User: The target is a DUF7572 domain-containing protein: MAYAELLDTDMSTWCPITLHYKVTDGDQVSYLAVTRVSFVTATGRVEAFACDETGLATSLAPVWAIDGDVGHNDALVAAGYTVS

The starting minibinder is: GRRMLVLVVIIFLLKSGRIVERDYVDDVDVEKLSEDTFRVTIPARKIEIILERDDDDKFDFIYSKATYDGEPDVEVTGFGAVPVRQ

Here is the predicted structure of the unmutated complex.
């Protein structure tokens, strides 16, 4: 079971909509930068990028994407995480 | 300091019907205008977006005004960005 914890990293200098999470899955620790795009005329999307402990993405391809006008935590739950 | 590539996920619905979805830029400027209002500028694309924080969800923003490639009054339907380590 992977657990996601919101970190208080200041992402606002790049995008105030993007949040930084610490992921724990057993003994494994990783990090996600999760950004949200809301659409007026189309389905919104939340995309998550593997990142380091400072919030800098380490890949240009998202690890997962959830379609829908949903918040960060709801998207994480849909992607299979327990949010703590 | 180290230059960073910023991955930008933007959907513009232009009067022409053109949609811009995903771009990679090396300069995104975010200016905090107030606790709830931010100006995002991407000079390489001549983009300016005003974001206003939602009263009911501090992690959500309403897009109020944009220019794209010099065209004013563009309707923005989405914006997200992540910094990328180079």
């Amino acid at each position: 079971m992977a657990y996601a914890e919101l970190l208080d990293t200041d992402m606002s200098t790049w995008c105030p909509i993007t949040l930084h999470y610490k992921v724990t899955d057993g003994d494994q620790v990783s990090y996600l930068a999760v950004t949200r795009v809301s659409f007026v005329t189309a389905t919104g999307r939340v995309e998550a990028f593997a990142c380091d402990e400072t919030g800098l993405a380490t890949s240009l391809a998202p690890v997962w994407a959830i379609d829908g006008d949903v918040g960060h935590n709801d998207a994480l739950v849909a992607a299979g995480y327990t949010v703590s | 300091g180290r230059r960073m590539l910023v991955l930008v996920v933007i959907i513009f619905l232009l009067k022409s019907g053109r949609i811009v979805e995903r771009d990679y830029v090396d300069d995104v400027d975010v200016e905090k205008l107030s606790e709830d209002t931010f100006r995002v500028t991407i000079p390489a694309r001549k983009i300016e977006i005003i974001l206003e924080r939602d009263d009911d969800d501090k992690f959500d923003f309403i897009y109020s005004k944009a220019t794209y490639d010099g065209e004013p009054d563009v309707e923005v339907t989405g914006f997200g960005a992540v910094p990328v380590r180079q």

Expert: Every structure and change in binding described here is computed, not measured.

User: Give me a call on binder mutant L5K/Y24R/F79H: keep, cut, or indifferent?

Expert: Cut; predicted binding worsens sharply. In the starting parent, Y24 rests on target L60, F79 grazes target I17, R36 and V37, and L5 has no stable contact. The mutant cannot be placed reliably. Making three strand residues more polar may disturb either the fold or the interface.

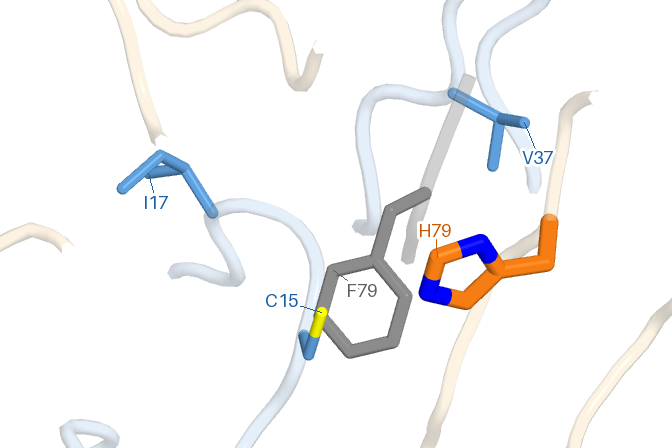
F79H beside target C15, I17 and V37, with the old side chain gray, the new one orange and target residues blue. The close-ups each come from a single predicted structure, whose polar contacts are dashed; the text goes by what most predictions agree on, which may be fewer bonds.

User: Is the interaction likely to be reinforced by D60V?

Expert: No, it is predicted to stay about the same, so the parent stands. Neither aspartate nor valine at this strand 5 position holds a contact with the target.

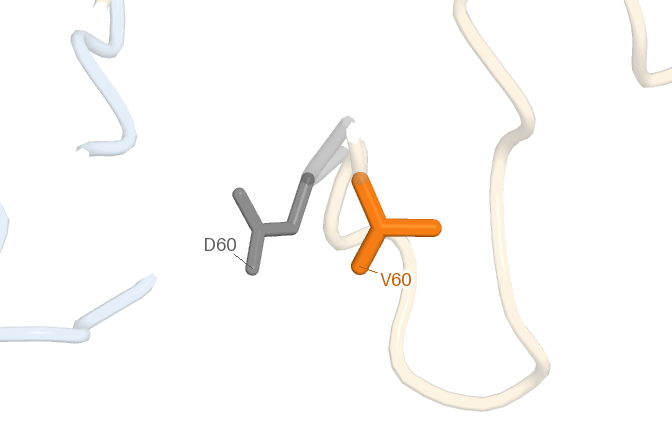
D60V, with the old binder laid onto the new pose and no target residue near enough to draw.

User: How does L5F compare with the parent in affinity?

Expert: It is predicted to outperform the parent, and replaces it. Neither side chain at this strand 1 position steadily touches the target, so the effect may be indirect, through the binder's own packing. Binder E21 gains a salt bridge to target R45, though it nears like-charged E47, and binder D56 gains a backbone hydrogen bond to target R36. Binder R22 escapes the like charge of R45, while M4 and V9 lose some packing.

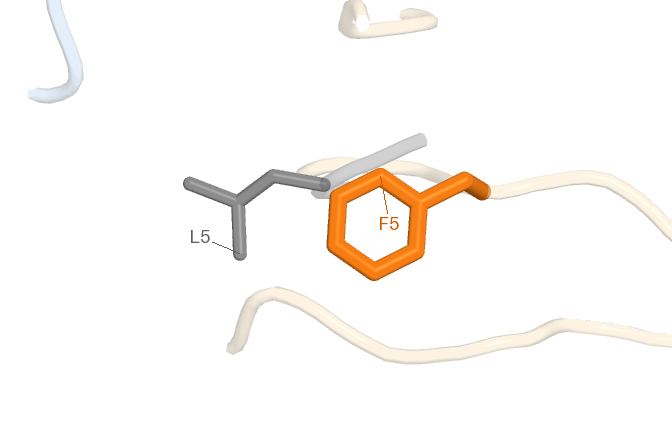
L5F, with the old binder overlaid on the new pose and no target residue in range.

User: How does D57W/T77F/R85F stack up against the parent?

Expert: Behind it in predicted binding. Binder F85 still lies against target L56 but cannot make arginine's salt bridge to D52. On strand 6, F77 loses threonine's packing on target V40, and its backbone bond moves from V40 to F39. Binder W57 finds no lasting partner. Either loss could contribute.

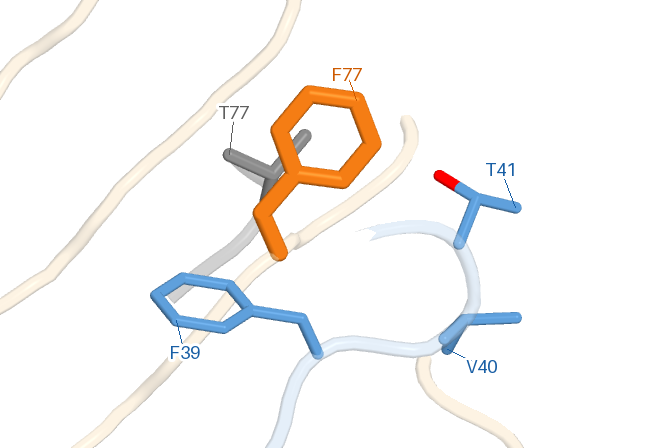
T77F with target F39, V40 and T41.

User: Is M4Q/V25A/F79T/A81N a stronger binder than the parent, or a weaker one?

Expert: A much weaker one by prediction, with no dependable pose. The parent's M4, V25 and F79 cover target W14, L60 and I17 respectively, while the A81 backbone bonds to target T18 and T35. Smaller or more polar replacements plausibly strip several hydrophobic contacts at once.

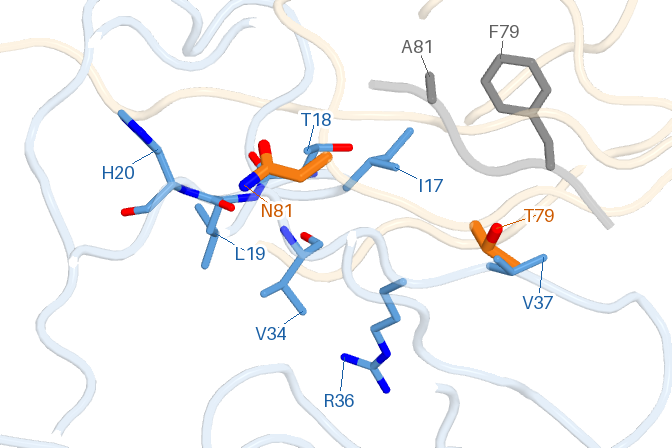
F79T/A81N laid onto the parent's pose, with target I17, T18, L19, H20, V34, R36 and V37.

User: Should I expect R2K/D57S/F59S/R85Y to boost binding?

Expert: No, expect a steep decline; no reliable complex emerges. Serine removes the F59 ring that sits on target P16 and I17, and tyrosine removes the R85 charge that pairs with target D52. Binder R2 and D57 have little contact to lose, though no mutation is isolated.

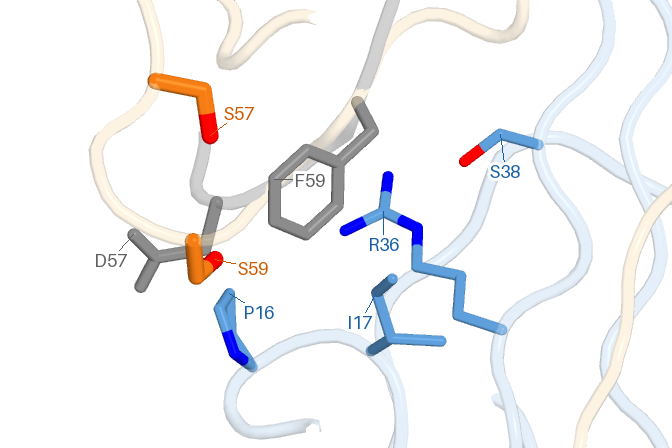
F59S/D57S laid onto the parent's pose, with target P16, I17, R36 and S38.

User: Keep, cut, or indifferent on V28Y/E75S/V84F?

Expert: Cut; modelled binding worsens. Binder Y28 keeps valine's packing on target W14 and adds a hydrogen bond to its backbone. F84 spreads over target A57 through L60, where valine made little contact, and S75 loses a faint touch on target V40. The binder's R85 salt bridge and D56 hydrogen bond disappear, which may outweigh the added packing.

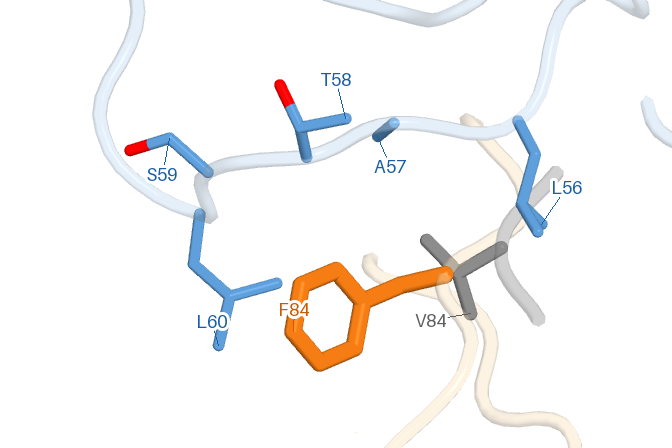
V84F with target L56, A57, T58, S59 and L60.

User: Is V40I/A81I/P83Q likely to reinforce the interaction?

Expert: No, the prediction is that it undermines it. Binder I81 keeps its backbone bonds and reaches target C15, while Q83 trades proline's contact with target M11 for W14 and L56. Binder position 40 stays off the interface. The pose shifts, perhaps to fit the larger side chains, and the binder's E21 salt bridge and D56 hydrogen bond break.

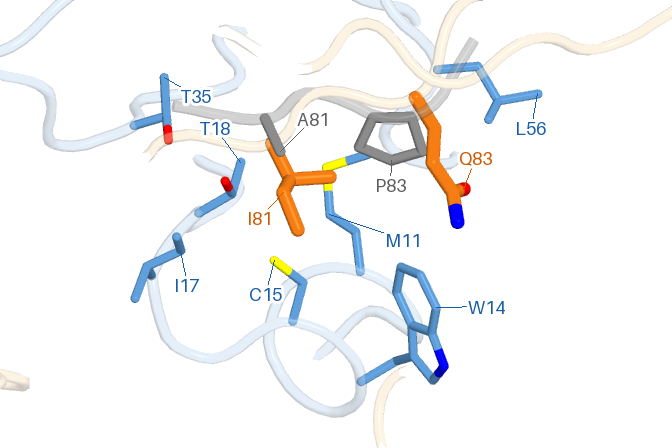
P83Q/A81I with target M11, W14, C15, T18, T35 and L56.

User: How does the affinity of F59V/F61P/T77I/F79L compare with the parent's?

Expert: Its predicted affinity falls far short, and its placement is uncertain. In the parent, F59 covers target P16 and I17, F79 also meets I17, and F61 and T77 meet target V40. Removing three aromatic rings together may hollow out this patch.

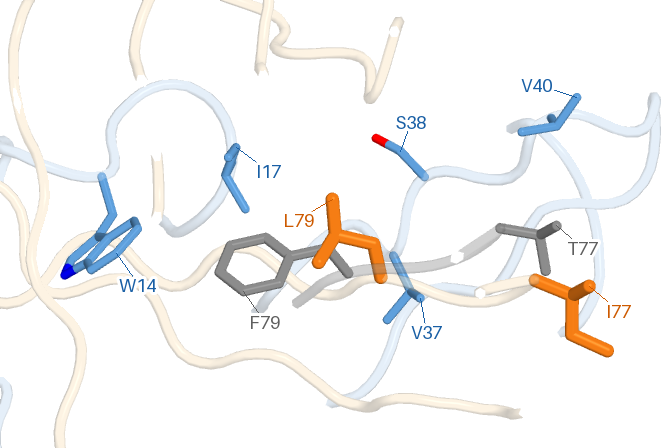
T77I/F79L laid onto the parent's pose, with target W14, I17, V37, S38 and V40.

User: Where does V6M/D57V/P83Y stand against the parent?

Expert: Far behind in computed binding, without a trustworthy pose. The parent's V6 and P83 fit against target W14 and M11, and D57 only brushes target R36. Methionine and tyrosine may be too large to sit against that helical stretch of the target.

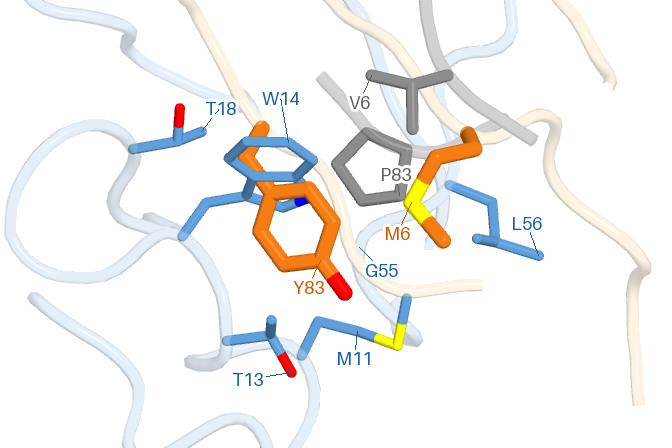
P83Y/V6M laid onto the parent's pose, with target M11, T13, W14, T18, G55 and L56.

User: Which better describes D57L/D60I/F61P/T77I: stronger or weaker?

Expert: Much stronger, as modelled, and it becomes the parent. Binder L57 packs against target P16, L19 and H72, where aspartate only skimmed R36. I77 preserves the backbone bond and packing with target V40, while I60 and P61 touch lightly around S38 and V40. Binder K58, V84 and R85 gain contacts with target S38, L60 and A57 respectively. No mutation earns sole credit, but F61P/T77I is tolerated here, casting suspicion on F59V or F79L in the earlier mutant.

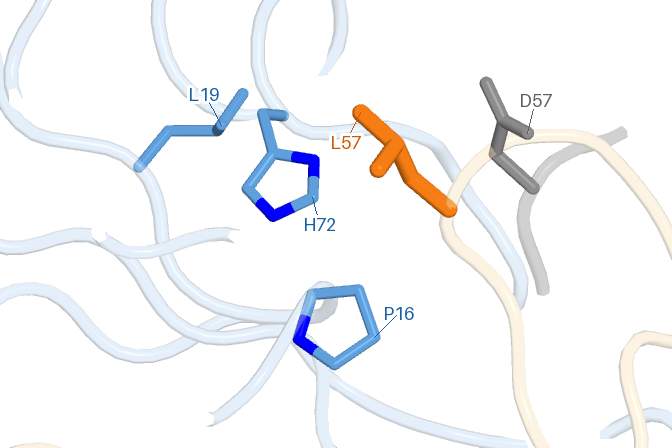
D57L with target P16, L19 and H72.

User: Should I expect a boost from L7R/F38I/L57V/F59N?

Expert: No, expect a decline. Binder R7 keeps leucine's packing on target F49 and L60 and adds a salt bridge to E47. However, binder positions 38, 57 and 59 all let go of target P16, and K58 stops packing against target R36 and S38. Uncovering that proline may cost more than the charge pair returns.

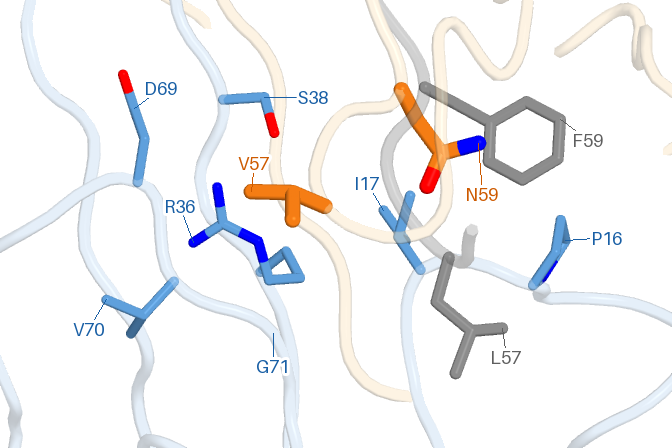
L57V/F59N, with the old binder laid onto the new pose, near target P16, I17, R36, S38 and D69.

User: What is your call on E21R/F38Y/G80S?

Expert: Cut; predicted binding worsens greatly. E21R turns a salt bridge with target R45 into a meeting of like charges, although it pairs with target E47. Binder Y38 leaves target P16. S80 presses on target T35 and V37, which glycine hardly reached, and its neighbours F79 and A81 each lose a backbone hydrogen bond. The added side chain may wedge the strands apart.

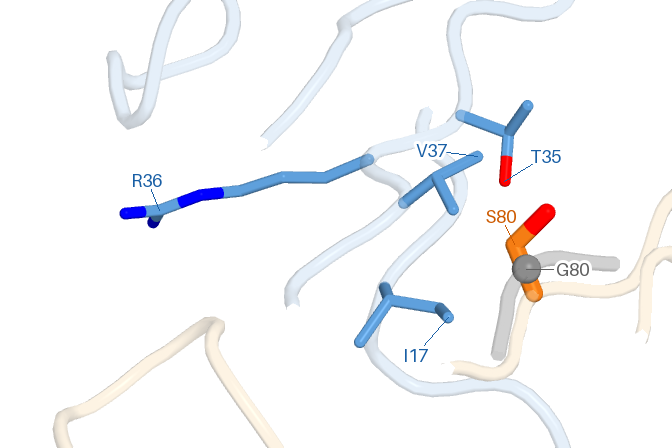
G80S with target I17, T35, R36 and V37.

User: Is the interaction likely to be reinforced by L57D/S64A/R85K?

Expert: Yes, it is predicted to be reinforced, and this mutant becomes the parent. Binder K85 retains the salt bridge to target D52 and the backbone bond to A57, but sheds arginine's packing. D57 gives up leucine's hydrophobic contacts, and position 64 stays off the target. Binder K58 no longer has its charge close to target R36, which may help, but the contacts do not fully explain the gain.

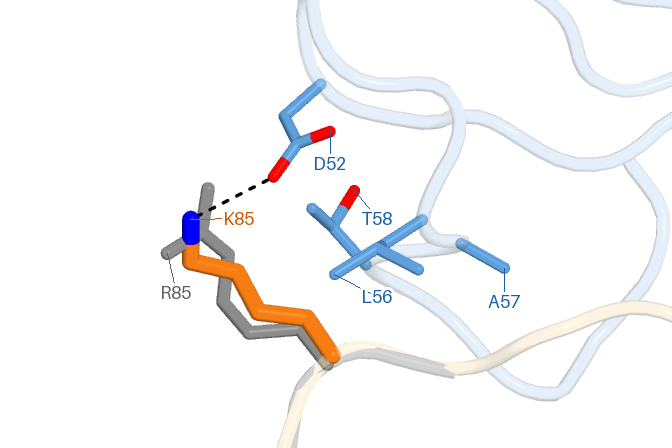
R85K with target D52, L56, A57 and T58.

User: How does G1K/F38L/D57V/A81L compare with the parent in affinity?

Expert: It falls far short in the prediction. Binder L81 keeps alanine's backbone bonds to target T18 and T35, V57 reaches target H72, and neither K1 nor L38 holds a contact. Target R36 swaps a hydrogen bond with binder D56 for a salt bridge with D55. These modest changes leave so large a drop unexplained.

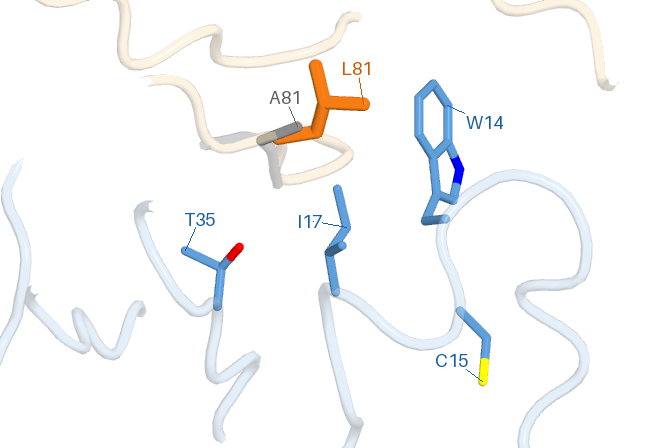
A81L with target W14, C15, I17 and T35.

User: How does D56Y/K58I/I60Y/F79W stack up?

Expert: Far behind the parent in modelled binding. Binder Y56 loses the hydrogen bond to target R36, and I58 loses lysine's salt bridge to target D69 and most of its packing on R36 and S38. Y60 adds contact with target F39, and W79 keeps the backbone bond to S38. The added bulk apparently cannot replace those polar links.

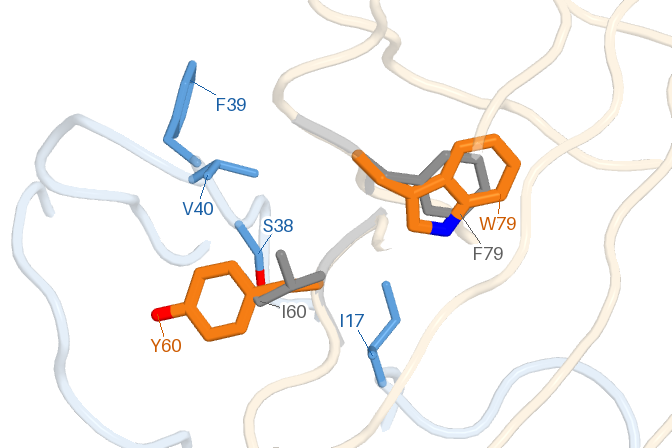
F79W/I60Y with target I17, S38, F39 and V40.

User: Is E21L/L51Y/P61L stronger or weaker than the parent?

Expert: Much weaker, by prediction. Binder Y51 and L61 both reach target F39, where their predecessors made only glancing contacts nearby. But L21 cannot pair with target R45, which now lies near like-charged binder R22, and binder V25, D56 and K58 lose contacts. Poorer charge matching may contribute.

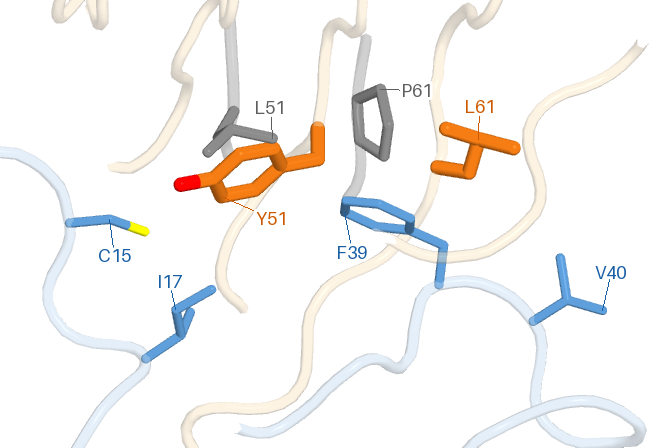
L51Y/P61L with target C15, I17, F39 and V40.

User: Which design comes out best overall, and what does this target want?

Expert: The best carries L5F/D60I/F61P/S64A/T77I/R85K, has a confidently modelled interface and is predicted to bind far better than the start: GRRMFVLVVIIFLLKSGRIVERDYVDDVDVEKLSEDTFRVTIPARKIEIILERDDDDKFIPIYAKATYDGEPDVEVIGFGAVPVKQ

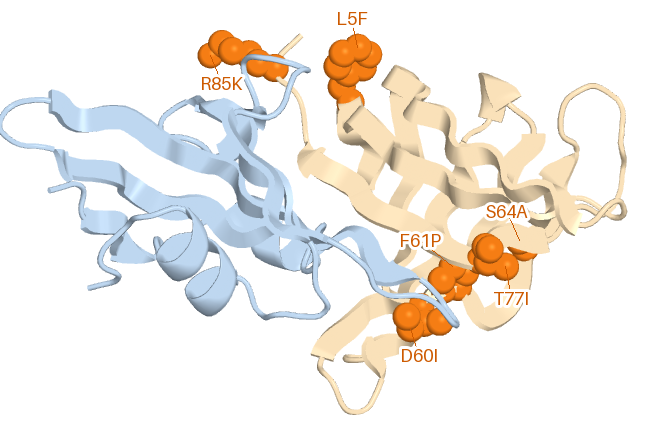
The final complex, with the target pale blue, the binder pale orange and side chains that differ from the start as orange spheres.

The predictions favor a binder whose last strand and tail hydrogen-bond through the backbone: I77 to target V40, F79 to S38, A81 to T18 and T35, and P83 and K85 to A57. Around these they favor hydrophobic side chains, with binder F59 on target P16 and I17, I60 on V40, M4 and V30 on W14, P83 on M11, and L7, V25, V82 and V84 over F49 and L60. Favored charge pairs join binder E21 to target R45, K58 to D69, K85 to D52 and R2 to D10. Away from the interface, phenylalanine at binder position 5 is the only gain traced to a single mutation.

The predictions disfavor losing the charge at binder positions 21, 58 or 85, replacing F38, F59 or F79, and enlarging G80, A81 or P83, though each warning rests on combined mutations. They also disfavor extra packing that comes at the cost of existing salt bridges and backbone bonds.